Interviewer: Let's start with the surface the binder covers. The target is a BAR domain-containing protein from Diptera, the true flies, and the binder is a 66-residue minibinder. Here are the two chains we start from.

Target: MPDFDVKKFVKGAGSTLSRVVQLTEEKLGTSEKTEMDARFEHLSERSDSAKLWTEKIMRDTEAALIPNPANRVEDFIFEKIEKQKPKRLSNLEYLGLDMIEGGGEFGQDGPYGSALIKVGQAEQKLGSCERDFIGSAGMCFIQPLKKFLEGEMKTITKEKGVLESKRPKEIYEWHNLNLTDRLK
Starting binder: MRKLVKKELSSYKTTFESLYEFFMAFLKFFPNPDDKKRLKKSFKKFEKSFKELEEAFDDVIDELEK

The two are predicted to dock like this:
């Protein structure tokens, strides 16, 4: 698989879009409209693919930054019971805090209470470190991808949409019919 | 009991190790020395706290098996 270069793709897409606009503003013959339509269709497919997979990878990475399945189950439960998450502590931090408090209620000198406190303290600390790691990963990965999607890709998508509204309807319908027959 | 706890803890740790390796690979394509240093430091803190949790579980299990 060839390497995907975000900067090269953006420059190539921008150059292609500018060329398509320039050819559209010049008086065009029928054969030039067919060539421009093919170039535009290739750009559109490549642009859609880049946006789709960048969004998927970003969202899947955000989901993967949740450290274990129990955290995802808790998010679902809070959503279902409509309970707000005011502190945004990790699930391990909540677990650790509850274990510490519960351990105190059972008796810190007893075998069960002392075990809850000991493990709870370790779980609270691990949850804090987990949250810090997730935050660091977000800064180094999610932020650059979000900037790309909200910046360069949004501009390309807008310009592509403008060009689509100006294309002759007859050429568009002809391409749709041919594409449908080929997918069968 | 000890074996089951070790298995679940190992799976949890492996998930974070995989995430760390993924983000380190990403930084080869989008270099940022500050982000690389911050990510390494936070992952080291995670590894230390994970070891402390393993020790806490071992201590509790030792006590229960007396």
């Amino acid at each position: 698989m060839p390497d995907f270069d975000v900067k090269k793709f953006v420059k190539g897409a921008g150059s292609t879009l500018s060329r398509v606009v320039q050819l559209t503003e010049e008086k065009l013959g029928t054969s030039e409209k067919t060539e421009m339509d093919a170039r535009f269709e290739h750009l559109s497919e490549r642009s859609d693919s880049a946006k789709l997979w960048t969004e998927k990878i970003m969202r899947d990475t955000e989901a993967a930054l949740i450290p274990n399945p129990a955290n995802r189950v808790e998010d679902f439960i809070f959503e279902k019971i409509e309970k707000q998450k005011p502190k945004r502590l990790s699930n391990l931090e909540y677990l650790g805090l509850d274990m510490i408090e519960g351990g105190g209620e059972f008796g810190q000198d007893g075998p069960y209470g002392s075990a809850l406190i000991k493990v709870g303290q370790a779980e609270q600390k691990l949850g804090s470190c987990e949250r810090d790691f997730i935050g660091s990963a977000g800064m180094c990965f999610i932020q650059p991808l979000k900037k790309f999607l909200e910046g360069e890709m949004k501009t390309i998508t807008k310009e592509k949409g403008v060009l689509e509204s100006k294309r002759p309807k007859e050429i568009y319908e002809w391409h749709n019919l041919n594409l449908t027959d080929r997918l069968k | 009991m000890r074996k089951l706890v070790k298995k679940e803890l190992s799976s949890y740790k492996t998930t974070f190790e995989s995430l760390y390796e993924f983000f380190m690979a990403f930084l080869k394509f989008f270099p940022n020395p500050d982000d690389k240093k911050r990510l390494k430091k936070s992952f080291k803190k995670f590894e230390k706290s994970f070891k402390e949790l393993e020790e806490a579980f071992d201590d509790v299990i030792d006590e229960l098996e007396k």

What does that surface look like?

Designer: It is mostly helical and largely greasy. The target's Phe133, Ala137, Cys140 and Phe141 run through it, with Leu65 nearby and Leu126 further along. Charge and polarity break it up: Glu130, Ser136, Lys125 and Lys118. The binder lays two helices across it, lined with phenylalanines. Keep in mind that the structures are computed, and that the binding changes we discuss are predicted by a computational model, not measured in an experiment.

Interviewer: Round one is Phe43Tyr + Phe46Asp + Phe50Tyr, all on helix 2. Does it strengthen, weaken or preserve binding?

Designer: It weakens binding, by this estimate, so the starting design remains the incumbent. There, Phe43 packs against the target's Phe133, while Phe46 and Phe50 sit on its Leu126. The model can't place the replacements reliably. Asp46 would bring charge to greasy Leu126, a plausible cost, but the trio can't be separated.

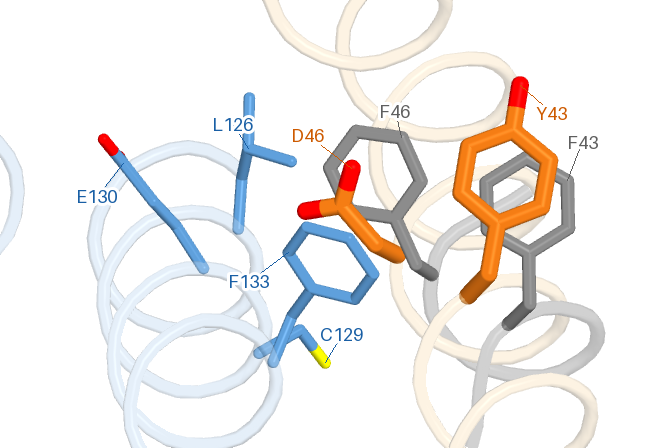
Phe43Tyr and Phe46Asp, with the old side chains in gray, the new ones in orange and the target's Leu126, Cys129, Glu130 and Phe133 in blue. These views use one predicted model apiece and draw its polar contacts as dashes; the text goes by what most predictions agree on, which may be fewer bonds.

Interviewer: Next, Leu53Met on helix 2. Does it give better affinity than the incumbent?

Designer: No, about equal affinity is predicted, and the incumbent stays. Leu53 rests on the target's Ala122, Glu123 and Leu126, and Met53 touches the same residues. Both side chains are nonpolar and similar in size, which probably explains the tie.

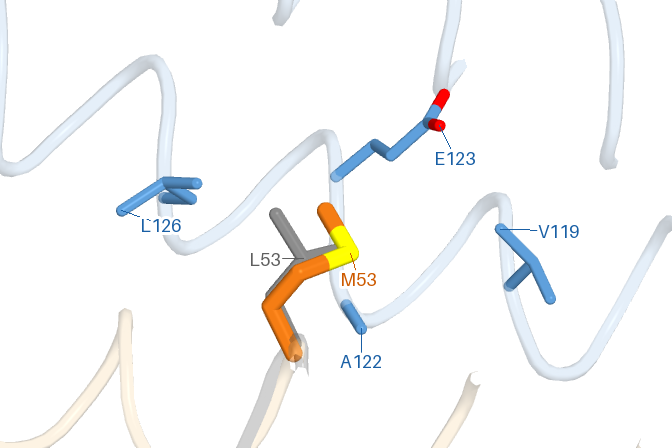
Leu53Met beside the target's Val119, Ala122, Glu123 and Leu126.

Interviewer: Now Leu19Ile on helix 1 with Ser42Val + Phe57Met on helix 2. Does this variant at least match the incumbent?

Designer: No, it is predicted to fall short, and the incumbent stays. Yet Ile19 packs more firmly on the target's Phe133 than Leu19, Val42 keeps Phe133 and adds Ser136, and Met57 stays on Val119. The contacts don't explain the loss.

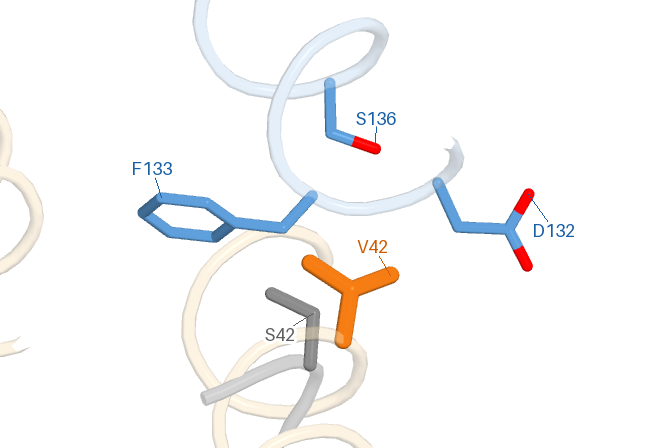
Ser42Val beside the target's Asp132, Phe133 and Ser136.

Interviewer: Asp59Lys, towards the end of helix 2, reverses a charge. Is binding strengthened, weakened or preserved?

Designer: Preserved, by this estimate; the incumbent is unchanged. Asp59 forms a salt bridge with the target's Lys118, whereas Lys59 sets two positive charges near each other. Since that costs nothing noticeable in the prediction, the salt bridge probably contributes little.

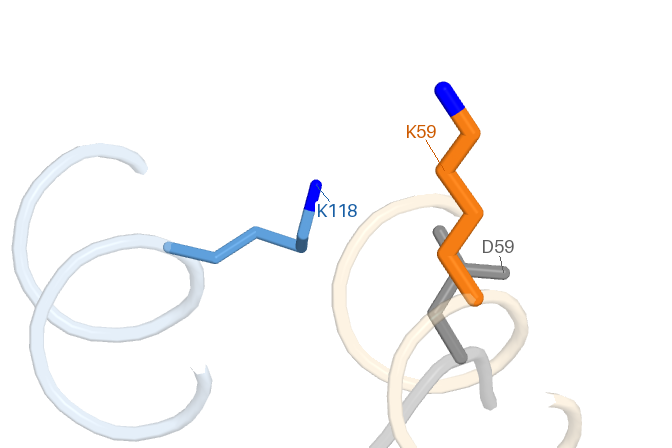
Asp59Lys beside the target's Lys118.

Interviewer: Back to helix 1 for Tyr12Glu + Thr15Tyr + Tyr20Ile. Better affinity than the incumbent?

Designer: No, poorer affinity is predicted, and the incumbent stays. Tyr12 lies on the target's Leu126 and hydrogen-bonds to Glu130, Tyr20 covers Phe133, and Thr15 has no steady contact. None of the new side chains settles into a trustworthy position. Glu12 would put negative charge near Glu130, one possible reason among three substitutions.

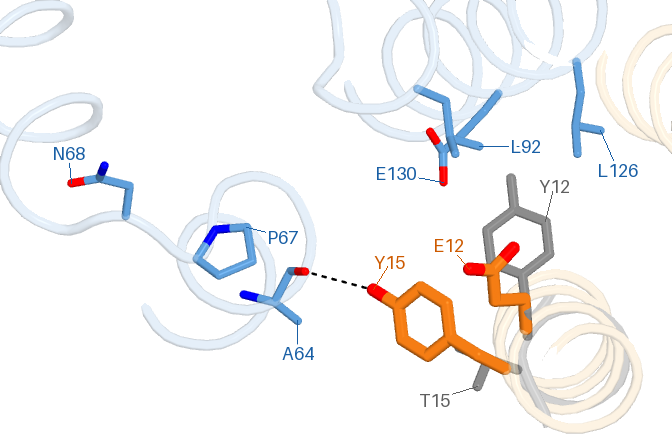
Tyr12Glu and Thr15Tyr beside the target's Ala64, Pro67, Asn68, Leu92, Leu126 and Glu130.

Interviewer: Phe16Tyr, also on helix 1, adds a single hydroxyl. Does it clear the incumbent's bar?

Designer: Yes, and it is predicted to surpass it, so Phe16Tyr is carried forward in a new incumbent. Phe16 packs on the target's Glu130 and Phe133. Tyr16 keeps both and gains a hydrogen bond to Glu130, the likely source of the improvement. Nearby, Leu39 now reaches Cys140 and Ser42 hydrogen-bonds to Ser136.

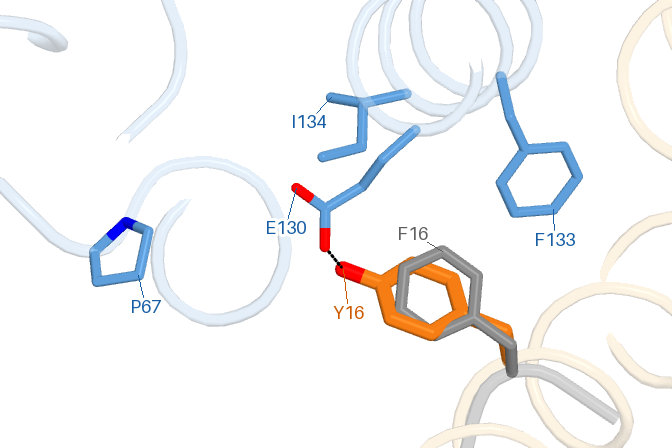
Phe16Tyr beside the target's Pro67, Glu130, Phe133 and Ile134.

Interviewer: On that background, take Tyr20Phe + Arg38Ser + Ser42Trp. Stronger, weaker or the same?

Designer: Much weaker, by this estimate, and the incumbent holds. Tyr20 packs on the target's Phe133, Arg38 on Ser136 and Met139, and Ser42 on Phe133 while bonding to Ser136. The replacements have no dependable placement. Trp42 is far bulkier than serine and may not fit, though the round doesn't isolate it.

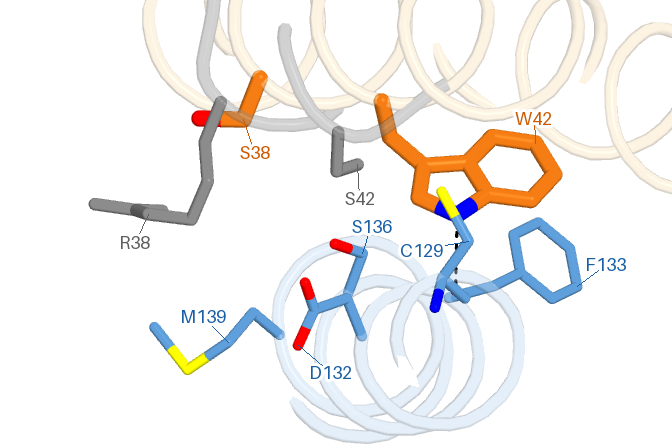
Arg38Ser and Ser42Trp beside the target's Cys129, Asp132, Phe133, Ser136 and Met139.

Interviewer: Leu19Val on helix 1 trims one side chain. Does it improve on the incumbent's affinity?

Designer: No, poorer affinity is predicted, and the incumbent stays. Leu19 only grazes the target's Leu65 and Phe133, while Val19 packs on Phe133. Elsewhere, though, Leu39 loses Cys140 and Ser42 loses its hydrogen bond to Ser136. Those losses may outweigh the local gain.

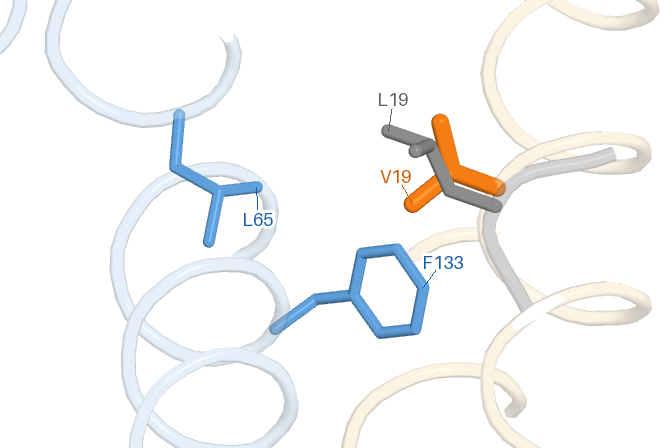
Leu19Val beside the target's Leu65 and Phe133.

Interviewer: Phe22Tyr + Phe26Glu on helix 1, with Glu52Gln on helix 2. Is that at least as good as the incumbent?

Designer: No, it is predicted to fall far short; the incumbent stays. Phe22 packs on the target's Phe141, Phe26 on Cys140, Phe141, Pro144 and Leu145, and Glu52 pairs with Lys125. The model has no firm position for any replacement. A charged Glu26 in those greasy surroundings is a likely problem, but its share is unknown.

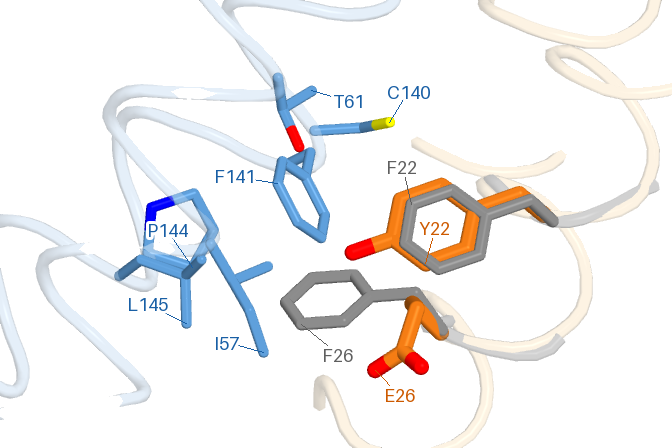
Phe22Tyr and Phe26Glu, laid onto the earlier design's pose, beside the target's Ile57, Thr61, Cys140, Phe141, Pro144 and Leu145.

Interviewer: Phe57Ala removes a whole ring from helix 2. What happens to binding?

Designer: It is preserved, by this estimate, and the incumbent stays. Phe57 packs on the target's Val119; Ala57 has no lasting contact there. The ring seems to add little to predicted binding.

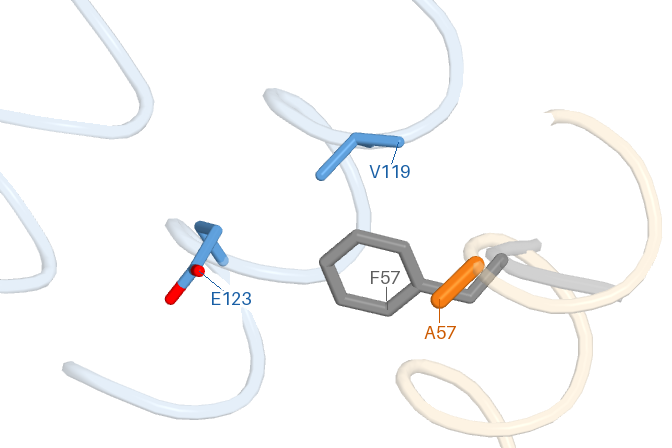
Phe57Ala beside the target's Val119 and Glu123.

Interviewer: Tyr16Leu revisits position 16. Does it offer better affinity than the incumbent?

Designer: No, poorer affinity is predicted, and the incumbent stays. Leu16 still packs on the target's Phe133 but gives up Glu130, including the hydrogen bond, which its nonpolar side chain cannot make. That probably matters most, although Phe23 and Phe26 also lose Cys140, and Ser42 its bond to Ser136.

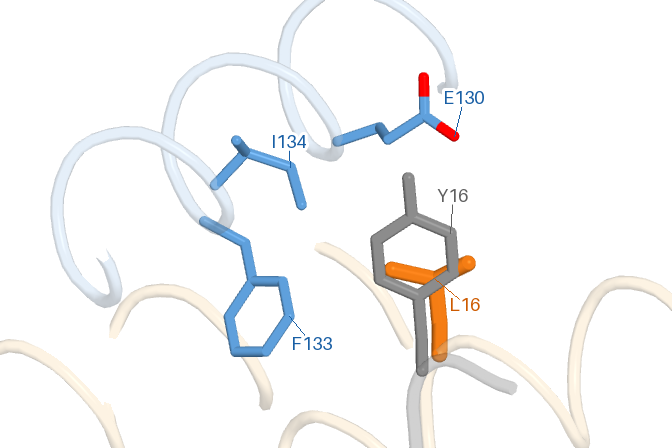
Tyr16Leu beside the target's Glu130, Phe133 and Ile134.

Interviewer: Then Phe23Val + Phe26Asn on helix 1 and Lys45Tyr on helix 2. Does the variant clear the bar?

Designer: No, it is predicted to fall far short, leaving the incumbent in place. Phe23 touches the target's Thr61, Leu65, Ala137, Cys140 and Phe141; Val23 keeps only Ala137. Phe26 packs on Cys140, Phe141, Pro144 and Leu145, and Asn26 holds on to Phe141 alone. Residue 45 merely brushes Cys129 either way. Lost aromatic bulk is the probable cause, with no telling how it divides between 23 and 26.

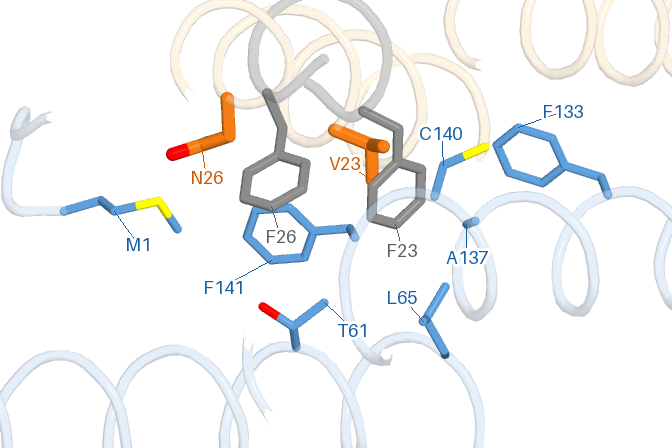
Phe23Val and Phe26Asn beside the target's Met1, Thr61, Leu65, Phe133, Ala137, Cys140 and Phe141.

Interviewer: Phe23Tyr changes that position alone and keeps the ring. Stronger, weaker or preserved?

Designer: Much weaker, by this estimate; the incumbent stays. Phe23 sits among the contacts I just listed, and Tyr23 finds no reliable position there. The added hydroxyl is probably unwelcome in such largely nonpolar surroundings.

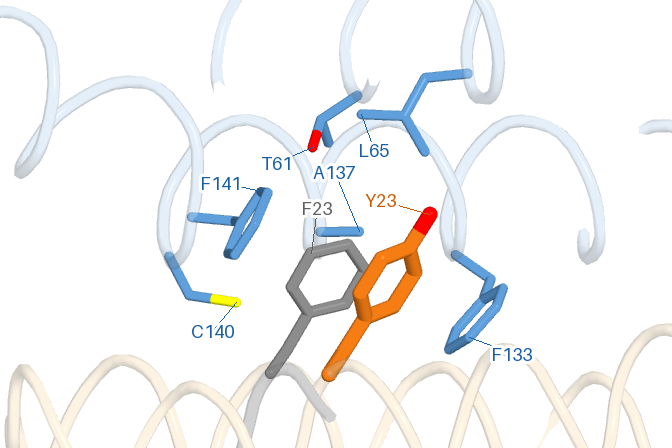
Phe23Tyr beside the target's Thr61, Leu65, Phe133, Ala137, Cys140 and Phe141.

Interviewer: Ser42Thr, on helix 2, adds one methyl group. Better affinity than the incumbent?

Designer: Yes, better affinity is predicted, and Ser42Thr joins Phe16Tyr in the new incumbent. Thr42 keeps serine's packing on the target's Phe133 and its hydrogen bond to Ser136, and also packs on Asp132 and Ser136. Slightly more bulk with the hydroxyl retained likely accounts for it.

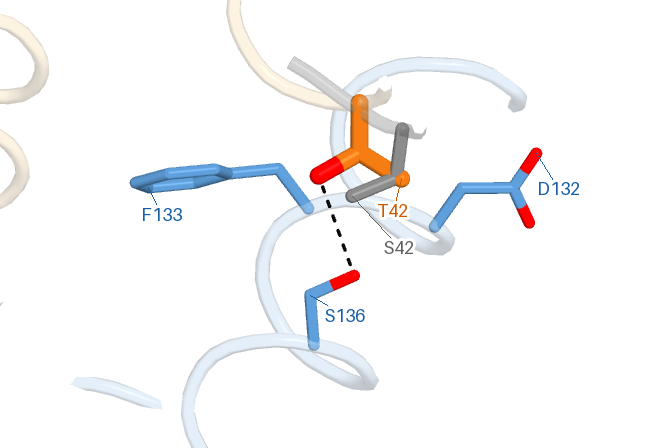
Ser42Thr beside the target's Asp132, Phe133 and Ser136.

Interviewer: Ala56Val, further along helix 2. Is it at least as good as the incumbent?

Designer: Yes, it is predicted to match it, without replacing it. Ala56 touches the target's Val119; Val56 adds Lys118 and Ala122. Meanwhile Asp59 loses its packing and salt bridge with Lys118. Contacts around Lys118 seem to carry little weight, as Asp59Lys also suggests.

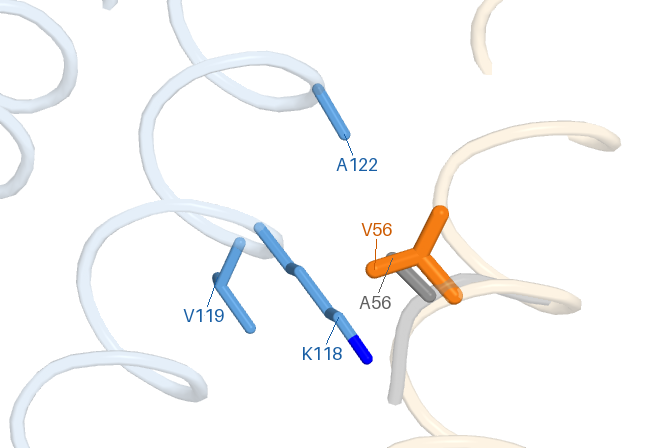
Ala56Val beside the target's Lys118, Val119 and Ala122.

Interviewer: Lys45Ala, on the same helix. What is your estimate?

Designer: Binding is preserved, by this estimate, and the incumbent stays. Both Lys45 and Ala45 only skim the target's Cys129, so there is probably little to lose.

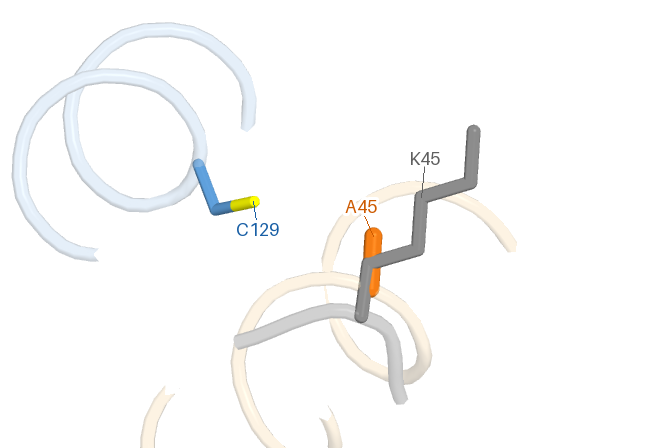
Lys45Ala beside the target's Cys129.

Interviewer: Now Lys13Phe on helix 1 with Asp35Ser + Ala56Val on helix 2. Does this trio give better affinity?

Designer: Yes, better affinity is predicted, and all three substitutions are carried forward. Val56 again adds the target's Lys118 and Ala122, but alone it only ties on this same background. Residue 13 has no steady contact before or after, and Ser35 stays on Cys140 as Asp35 does. Around them, Tyr16 gains Ile134, Arg38 gains Cys140 and Phe46 gains Cys129, while Phe23 loses Cys140 and Leu39 loses Phe133. The contacts don't settle which substitution helps.

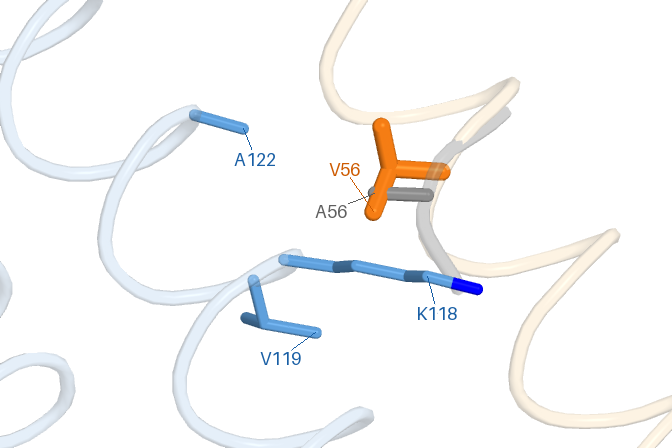
Ala56Val, from the trio with Lys13Phe and Asp35Ser, beside the target's Lys118, Val119 and Ala122.

Interviewer: So which design finishes best?

Designer: That one. It carries Lys13Phe, Phe16Tyr, Asp35Ser, Ser42Thr and Ala56Val, and is predicted to bind far better than the starting design.

Final binder: MRKLVKKELSSYFTTYESLYEFFMAFLKFFPNPDSKKRLKKTFKKFEKSFKELEEVFDDVIDELEK

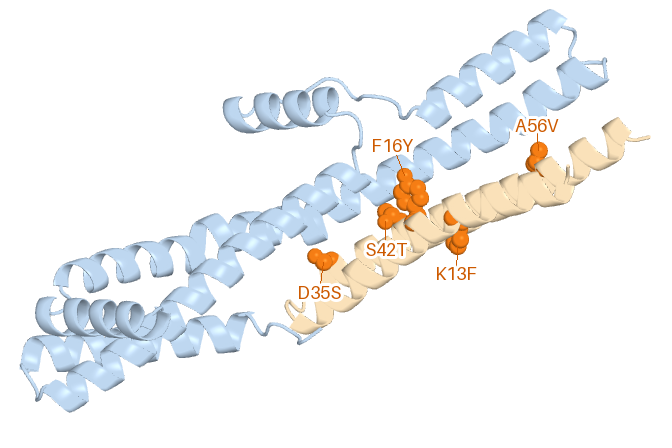
The whole final complex, with the target in pale blue, the binder in pale orange and the side chains that differ from the start as orange spheres.

Interviewer: What, then, does this target want from a binder?

Designer: The predictions favor a greasy, aromatic core on helix 1. Position 23 wants phenylalanine: tyrosine alone is much worse, and valine appears in a much weaker trio. Position 26 probably wants it too, since glutamate and asparagine both appear in much weaker combinations.

Beside that core, they favor precise polar touches. Position 16 wants tyrosine, which packs on the target's Phe133 and bonds to Glu130; phenylalanine and leucine both do less well. Position 42 wants something small with a hydroxyl, and threonine beats serine. Valine and tryptophan there belong to losing trios, so the case against them is weaker. Leucine looks best at 19, as valine alone is worse and isoleucine sits in a losing trio.

The far end of helix 2 is more forgiving: 53, 57 and 59 each accept a single substitution at no predicted cost, as does 45 nearer the middle. Effort is better spent elsewhere.

What to avoid, on these predictions, is charge or polarity against the target's Phe141 and Leu145, and, more tentatively, negative charge near its Leu126 and Glu130. Whether any of these designs really binds is still unknown.